Interviewer: What is the target, and where is its site?

Designer: It is an IrrE N-terminal-like domain-containing protein from Oscillospiraceae, possibly just one domain of it. The site spans strands, loops and parts of helices, mixing nonpolar and charged side chains. Every structure and binding outcome here is computed rather than measured.

Interviewer: The target sequence is: MERFKSAADALVERFHTADPFALCGFLDVELLELPLPARIRGFYASPLGVPIVYLNSGLSDPKERAAVCAHELGHALLHTGYNSFFLKQSTDFVTARYEREADLFAGFLLLDRQTLADCRANGWTVEQVSRYTALPPRVVEQCLRERGPV

The starting minibinder is: GKIDEEDIRERNNAYFELLGILIKLLEAFGKNKEVKDIKKFHDEVAKRGLKQSDMKKVKKNIDKLLPLLEEVIEAKPEEFDKDAGGASLKKK

Here is the predicted structure of the unmutated complex.
């Protein structure tokens, strides 16, 4: 938990942006947008160790695009060699852990401390924040817990 | 954004690697006959090195395989919910 928060915060400190598209550029993570089947919003692969994020160009909502890109960037930073489409030799526990870690990284990147404080000041529910950010409700809830009432 | 020759090569490589991923995924779902000729093309290019002149055929082959992948997803959606990229959420 602290590892994913610290990784996201360190990127923002180093590159002065939370924009996952800009961060892919700074980190030499290739980003390719193309039409994919609707159930596939994006995925990460690192064939031969080269990290590549694929994003469905059918995603029209900028918040959803950012949430998906941040999730896949999390894989590029945390899970070298992971590919969610390769079904061989993975266990359900390893896959679920990696997906949760990428979700949390995206949450901490996109829901920084100021954003969460603003949401609390406005009295927004987890569901309202989730809808506004396109992040899953469980991720929003965990980011609220981890950054505290500060 | 800014594009130079290195950016173009990286983008071309991303398309080429996507084609390889689609082939492997479709083979995992029993579509070996459907991808046979495209796999031969992919293997040949992988051996000799990807060139800009290959990119039209790479993209055309991706366009051929994406509808087939959609067909496979619709037939077995449960096998893709947890592995379709982290942004695909099951709310159950």
């Amino acid at each position: 938990m602290e590892r994913f928060k610290s990784a996201a915060d360190a990127l923002v400190e180093r590159f002065h942006t939370a924009d996952p598209f800009a961060l892919c550029g700074f980190l030499d993570v290739e980003l390719l947008e193309l039409p994919l089947p609707a159930r596939i919003r994006g995925f990460y692969a690192s064939p031969l160790g080269v990290p590549i994020v694929y994003l469905n160009s059918g995603l029209s909502d900028p918040k959803e695009r950012a949430a998906v890109c941040a999730h896949e960037l999390g894989h590029a930073l945390l899970h070298t060699g992971y590919n969610s489409f390769f079904l061989k030799q993975s266990t359900d526990f390893v896959t679920a852990r990696y997906e949760r870690e990428a979700d949390l990284f995206a949450g901490f990147l996109l829901l920084d401390r100021q954003t969460l404080a603003d949401c609390r000041a406005n009295g927004w529910t987890v569901e309202q924040v989730s809808r506004y950010t396109a992040l899953p409700p469980r991720v929003v809830e965990q980011c609220l817990r981890e950054r505290g009432p500060v | 954004g800014k594009i130079d020759e290195e950016d173009i090569r990286e983008r071309n490589n991303a398309y080429f690697e996507l084609l390889g991923i689609l082939i492997k995924l479709l083979e995992a779902f029993g579509k070996n006959k459907e991808v046979k000729d495209i796999k031969k093309f992919h293997d040949e290019v992988a051996k000799r090195g990807l060139k800009q002149s290959d990119m039209k055929k790479v993209k055309k082959n991706i366009d051929k395989l994406l509808p087939l992948l959609e067909e496979v997803i619709e037939a077995k959606p449960e096998e893709f919910d947890k592995d379709a990229g982290g942004a695909s959420l099951k709310k159950k």

Binder Tyr15, in helix 1, rests against target Leu32. What does Tyr15Pro do to binding?

Designer: It greatly impairs predicted binding, so the start remains the working design. The variant has no reliable placement on the target. Proline lacks a backbone amide hydrogen and probably disrupts the helix.

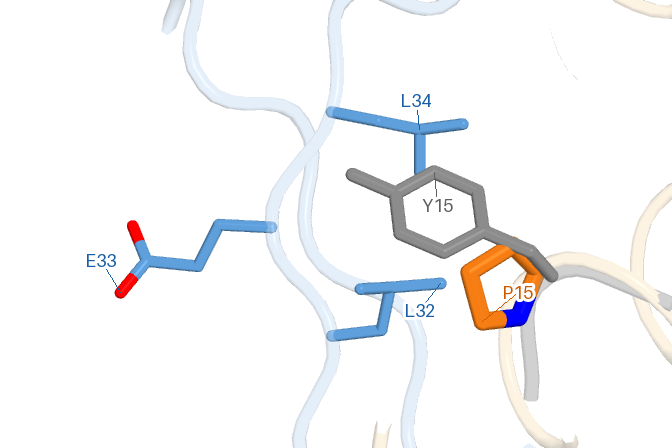
Tyr15Pro is overlaid on the earlier pose, with the old side chain gray, the new one orange, and target Leu32, Glu33 and Leu34 blue. Only one of the repeated predictions is pictured each time, with dashes for its possible hydrogen bonds; the text counts only contacts that most of the models share.

Interviewer: Binder Lys82, in helix 4, has no steady target contact. Does Lys82Arg weaken or strengthen binding?

Designer: Neither; predicted binding is about steady, and lysine stays. Arginine hydrogen-bonds to the backbone of target Ala38 and Arg39, and makes a backbone hydrogen bond with Arg41. It and binder Pro77 also lean on Arg39, but bringing positive charges together may offset these gains.

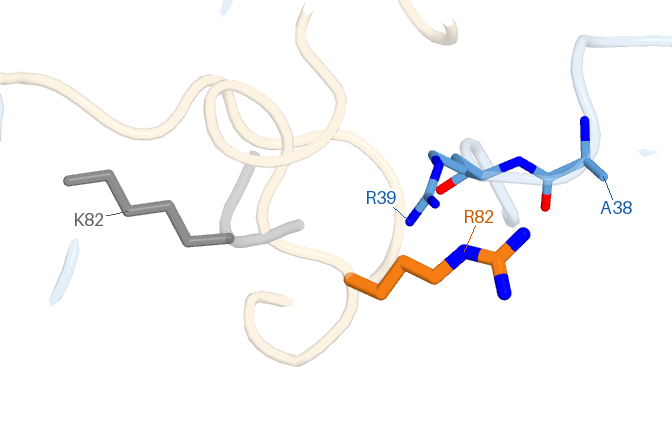
Lys82Arg is shown with target Ala38 and Arg39.

Interviewer: Binder Glu10, in helix 1, sits near target Glu30. Give me a call on Glu10Arg: keep, cut, or indifferent?

Designer: Keep; predicted binding improves greatly, and this becomes the working design. Arginine lies against target Glu30 in a salt bridge, while binder Glu74 gains one with target Arg39. Turning repulsion into attraction is the likely reason.

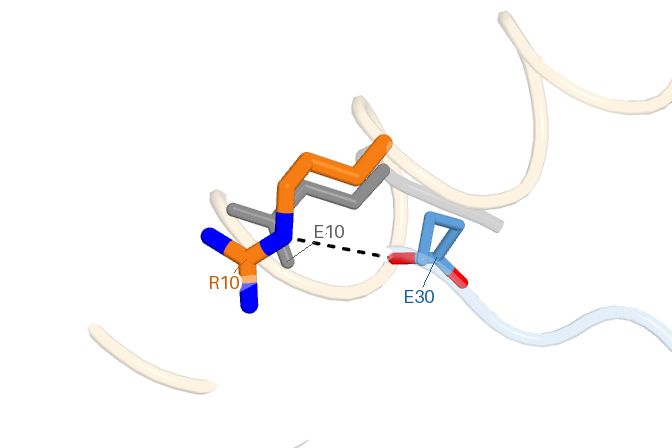
Glu10Arg is shown with target Glu30.

Interviewer: Binder Pro77, in helix 4, has no consistent partner on the target. Does the Pro77Tyr variant lose affinity?

Designer: Yes, much predicted affinity is lost, so proline stays. Tyrosine meets target Arg39, the pose shifts, and binder Leu66 reaches target Leu36. These added contacts don't explain the loss; perhaps proline's rigidity helps position this stretch.

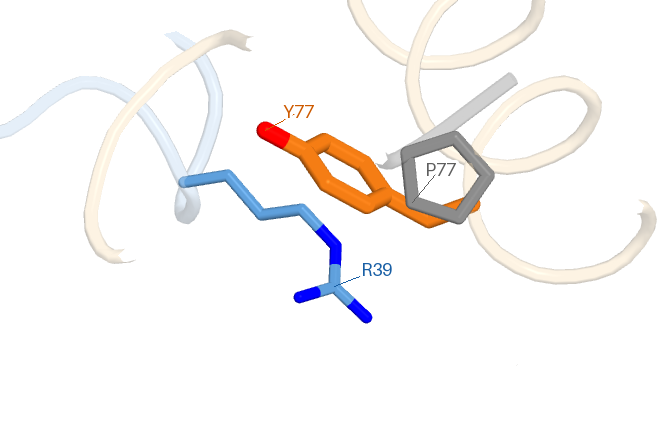
Pro77Tyr is shown with target Arg39.

Interviewer: Binder Gly86, in the terminal loop, grazes target Arg41, Gly42 and His71. Would Gly86His tighten or loosen the grip?

Designer: Neither, by prediction, and glycine stays. Histidine contacts and hydrogen-bonds to target His71, and in the shifted pose binder Arg11 forms a salt bridge with target Glu30. Losing glycine's flexibility may cancel the benefit.

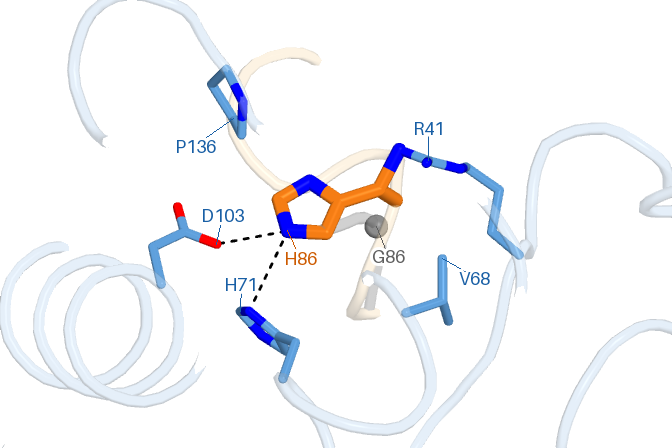
Gly86His is shown with target residues including Arg41, Val68 and His71.

Interviewer: Binder Glu17, in helix 1, lies against target Pro47 and Ile52. Is binding diminished in the Glu17Thr variant?

Designer: No; predicted binding is enhanced, and the substitution joins the working design. Threonine keeps both partners, although the pose shifts, separating binder Arg11 from target Leu32 and binder Ile21 from target Tyr54. An uncharged side chain probably suits this nonpolar patch, since pulling a carboxylate away from water is costly.

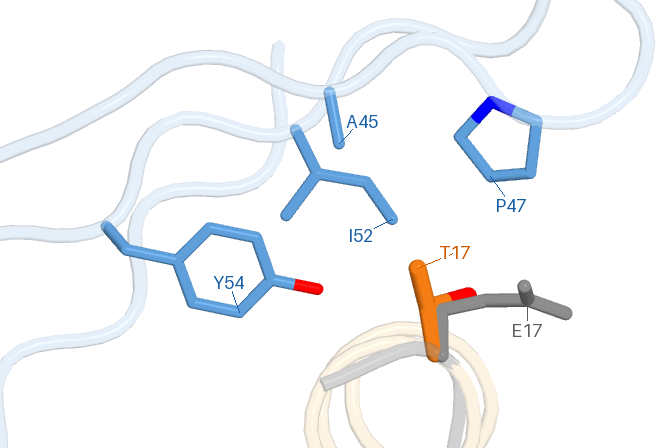
Glu17Thr is shown with target Ala45, Pro47, Ile52 and Tyr54.

Interviewer: Lys92 ends the binder and makes no lasting target contact. Explain what Lys92Asn does to binding.

Designer: It leaves predicted binding about unchanged and is not carried forward. Asparagine finds no steady partner either, which probably explains the indifference.

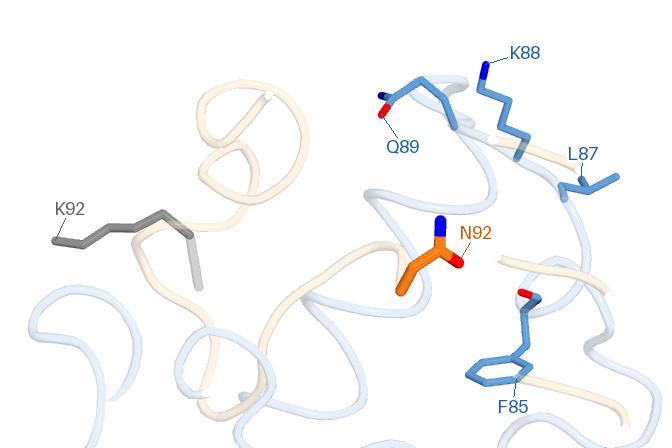
Lys92Asn is shown with target Phe85, Leu87, Lys88 and Gln89.

Interviewer: Binder Ile21, in helix 1, nestles against target Phe43, Phe85 and Phe86. Does Ile21Glu weaken or strengthen binding?

Designer: It weakens predicted binding, so isoleucine stays. Glutamate hydrogen-bonds to target Asn83 but keeps only Phe85 among those rings, while binder Arg11 regains target Leu32. The new bond probably cannot repay lost packing and a charge placed among aromatic side chains.

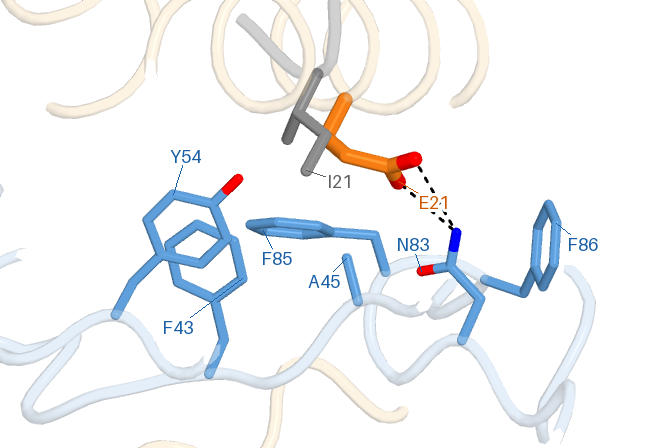
Ile21Glu is shown with target residues including Phe43, Asn83, Phe85 and Phe86.

Interviewer: Back to binder Tyr15, against target Leu32. Is Tyr15Ile one to keep or cut, or are you indifferent?

Designer: Cut; modelled binding worsens. Isoleucine still touches Leu32, but the pose moves: binder Ala14 loses that leucine, and binder Leu18 loses its backbone hydrogen bond to target Tyr54. Isoleucine branches close to the backbone and, like proline, lacks tyrosine's flat ring, so it may seat the helix less well.

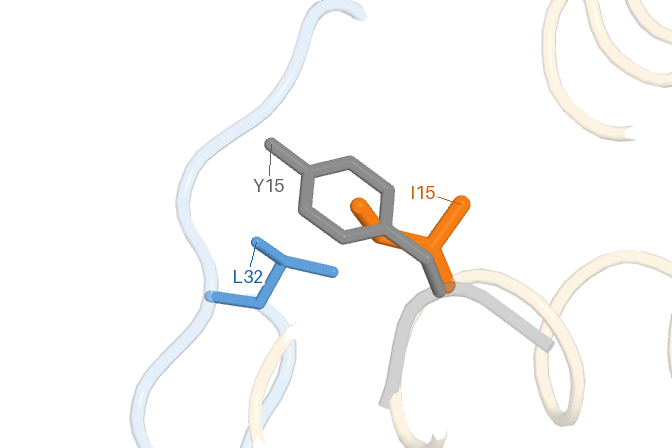
Tyr15Ile is shown with target Leu32.

Interviewer: Binder Ala84, in the loop, has no steady target contact. Does the Ala84Tyr variant lose affinity?

Designer: No, predicted affinity is roughly preserved, and alanine stays. Tyrosine only brushes target Arg41 and His71, while binder Arg11 regains target Leu32. The ring probably buries too little surface to matter.

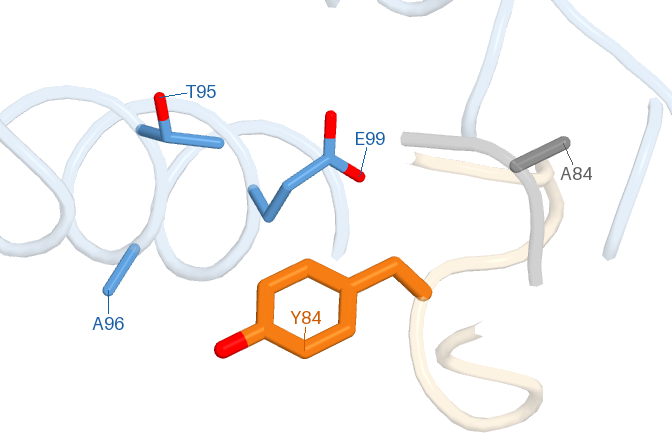
Ala84Tyr is shown with target Thr95, Ala96 and Glu99.

Interviewer: Next door, binder Gly85 just reaches target Glu99. Would Gly85Pro tighten or loosen the grip?

Designer: Neither is expected, so glycine stays. Proline makes a glancing contact with target Arg41 instead. The loop seems to tolerate stiffening here without profiting from it.

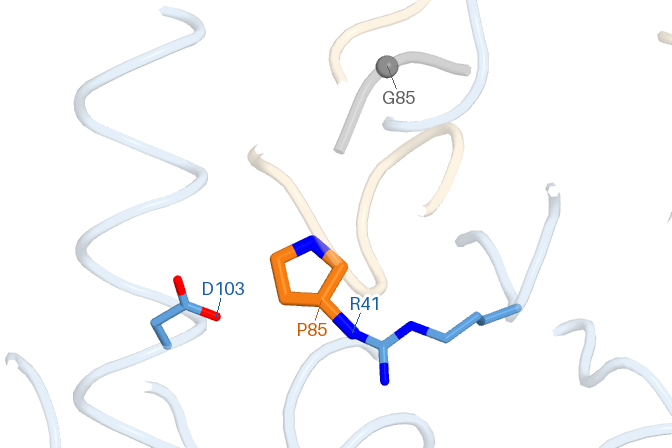
Gly85Pro is shown with target Arg41 and Asp103.

Interviewer: Binder Asp83, in helix 4, has no regular target partner. Is binding diminished in the Asp83Phe variant?

Designer: No; computed binding is enhanced, and this becomes the working design. Phenylalanine only skims target Ser84, Phe85 and Phe86, but the pose shifts. Binder Asp81 replaces Glu74 in the salt bridge with target Arg39, binder Gly86 gains backbone hydrogen bonding with target Ser84, and binder Ile21 loses target Phe43. The benefit may be indirect, through a better-seated helix end and loop.

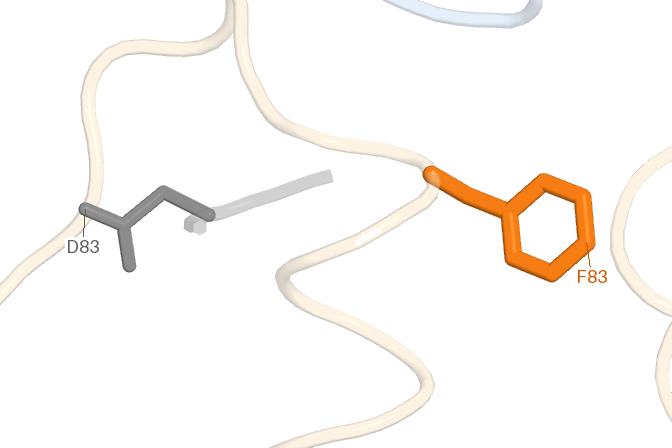
Asp83Phe is shown with no target residue close enough to be drawn.

Interviewer: In the loop, binder Ser88 lies against target Arg41 and Gly42, pairs with their backbone, and hydrogen-bonds to target Glu72. What does Ser88Arg do?

Designer: It leaves modelled binding about the same, and serine stays. Arginine retains the backbone pairing, contacts target Gly42, Val68 and His71, and forms salt bridges with Glu99 and Asp103. Losing the Glu72 bond and approaching the positive Arg41 may balance those gains.

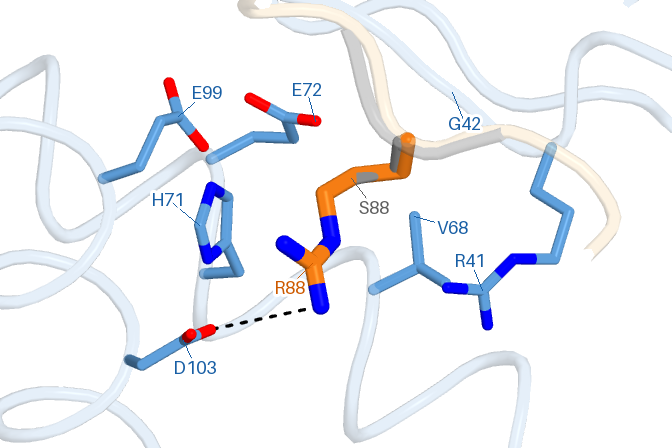
Ser88Arg is shown with target Arg41, Gly42, Val68, His71, Glu72, Glu99 and Asp103.

Interviewer: Binder Lys24, in helix 1, leans on target Phe86. Does Lys24Val weaken or strengthen binding?

Designer: Neither; the prediction is steady, so lysine stays. Valine touches the same ring, suggesting that lysine's hydrocarbon stem already supplies what this contact needs.

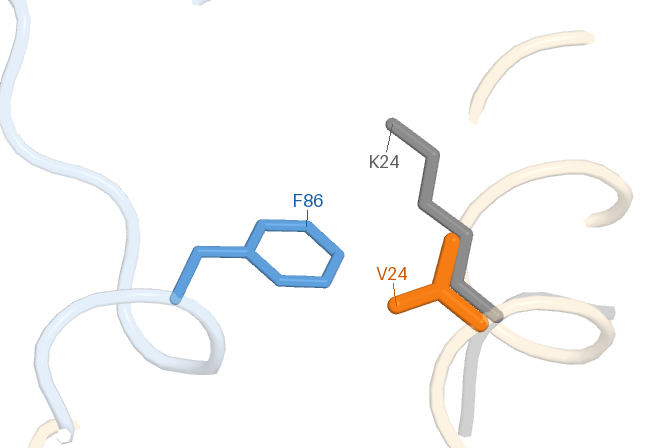
Lys24Val is shown with target Phe86.

Interviewer: Binder Arg11, in helix 1, now has a salt bridge with target Glu30 and rests on Leu32. What is your call on Arg11Leu?

Designer: Indifferent; predicted binding is flat, and arginine stays. Leucine only grazes those residues. The lost bridge seems dispensable, perhaps because binder Arg10 still supplies positive charge nearby.

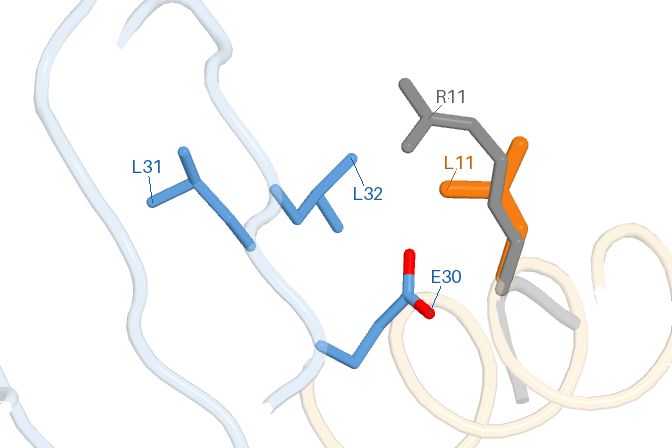
Arg11Leu is shown with target Glu30, Leu31 and Leu32.

Interviewer: Binder Leu18, in helix 1, contacts target Leu34 and Tyr54, with a backbone hydrogen bond to the latter. Does the Leu18Phe variant lose affinity?

Designer: No, computed affinity is about preserved, and leucine stays. Phenylalanine keeps those interactions and adds target Leu36 and Phe43. Binder Tyr15 gains target Leu34, but binder Leu25 loses target Phe86, so the larger ring may simply redistribute the packing.

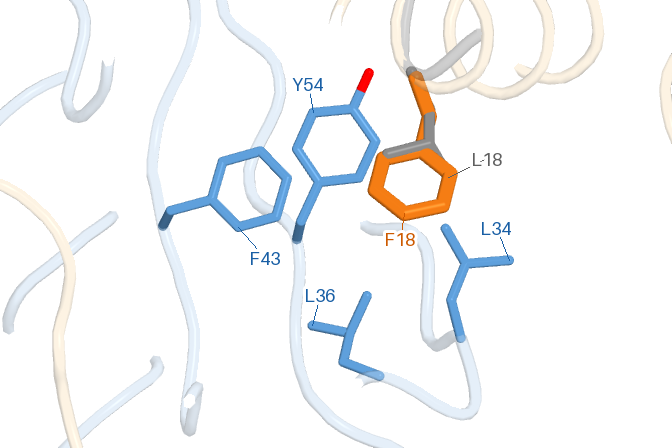
Leu18Phe is shown with target Leu34, Leu36, Phe43 and Tyr54.

Interviewer: Binder Lys90, in the loop, lies along target Arg39 with backbone hydrogen bonds. Would Lys90Glu tighten or loosen the grip?

Designer: Neither, the predictions suggest, and lysine stays. Glutamate keeps the same contacts without forming a salt bridge. The backbone apparently matters more here than the charge.

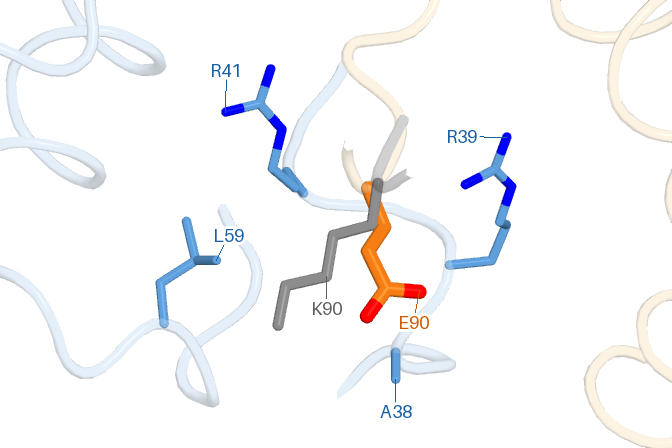
Lys90Glu is shown with target Ala38, Arg39, Arg41 and Leu59.

Interviewer: Binder Thr17 sits against target Pro47 and Ile52. Is binding diminished in the Thr17Ile variant?

Designer: No, predicted binding is essentially undiminished, and threonine stays. Isoleucine keeps both partners, though binder Leu18 loses its backbone hydrogen bond to target Tyr54. Removing glutamate seems to be what counts here, with no further reward for hydrophobicity.

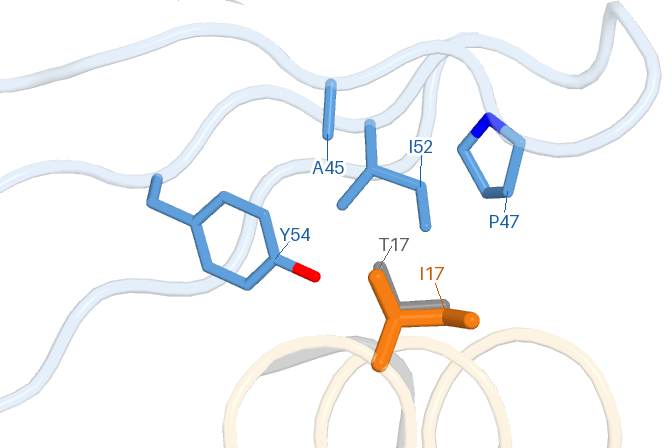
Thr17Ile is shown with target Ala45, Pro47, Ile52 and Tyr54.

Interviewer: Which design ranks best overall?

Designer: Glu10Arg+Glu17Thr+Asp83Phe, which is predicted to bind far better than the start and has a confidently modelled interface. Its sequence is: GKIDEEDIRRRNNAYFTLLGILIKLLEAFGKNKEVKDIKKFHDEVAKRGLKQSDMKKVKKNIDKLLPLLEEVIEAKPEEFDKFAGGASLKKK

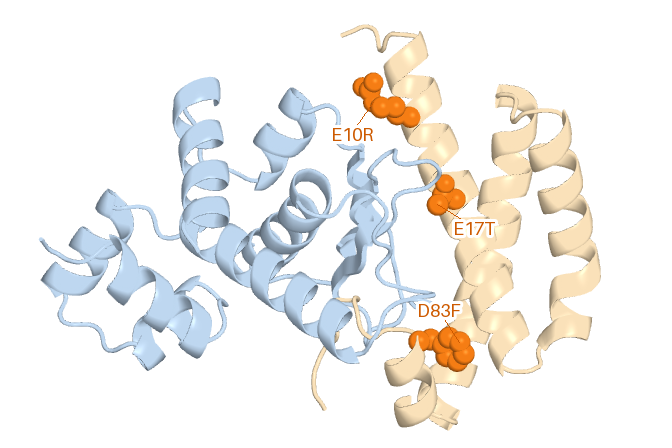
The final complex shows the target pale blue and the binder pale orange, with the side chains changed by Glu10Arg+Glu17Thr+Asp83Phe as orange spheres.

Interviewer: What does this target want from a binder?

Designer: The predictions favor a largely nonpolar face on helix 1. Binder Ala14, Tyr15 and Leu18 cover target Leu32, Leu34, Ile52 and Tyr54, while binder Ile21 and Leu25 meet the target's Phe85 and Phe86 patch. Position 15 prefers tyrosine, 17 an uncharged threonine or isoleucine, 18 leucine or phenylalanine, and 21 a hydrophobic side chain. Position 10 favors a positive charge facing target Asp28 and Glu30; its final salt bridge is with Asp28.

Further along, binder Leu69 and Ile73 cover target Pro37, binder Phe80 meets target Ile40 and Phe85, and binder Asp81 pairs with target Arg39. Phenylalanine is favored over aspartate at 83. Loop positions 86, 88 and 90 attach through backbone hydrogen bonds, and extra side-chain contacts in that loop bring no clear predicted gain.

The predictions argue against acidic side chains at binder positions 10, 17 and 21, proline or isoleucine at 15, and tyrosine in place of Pro77.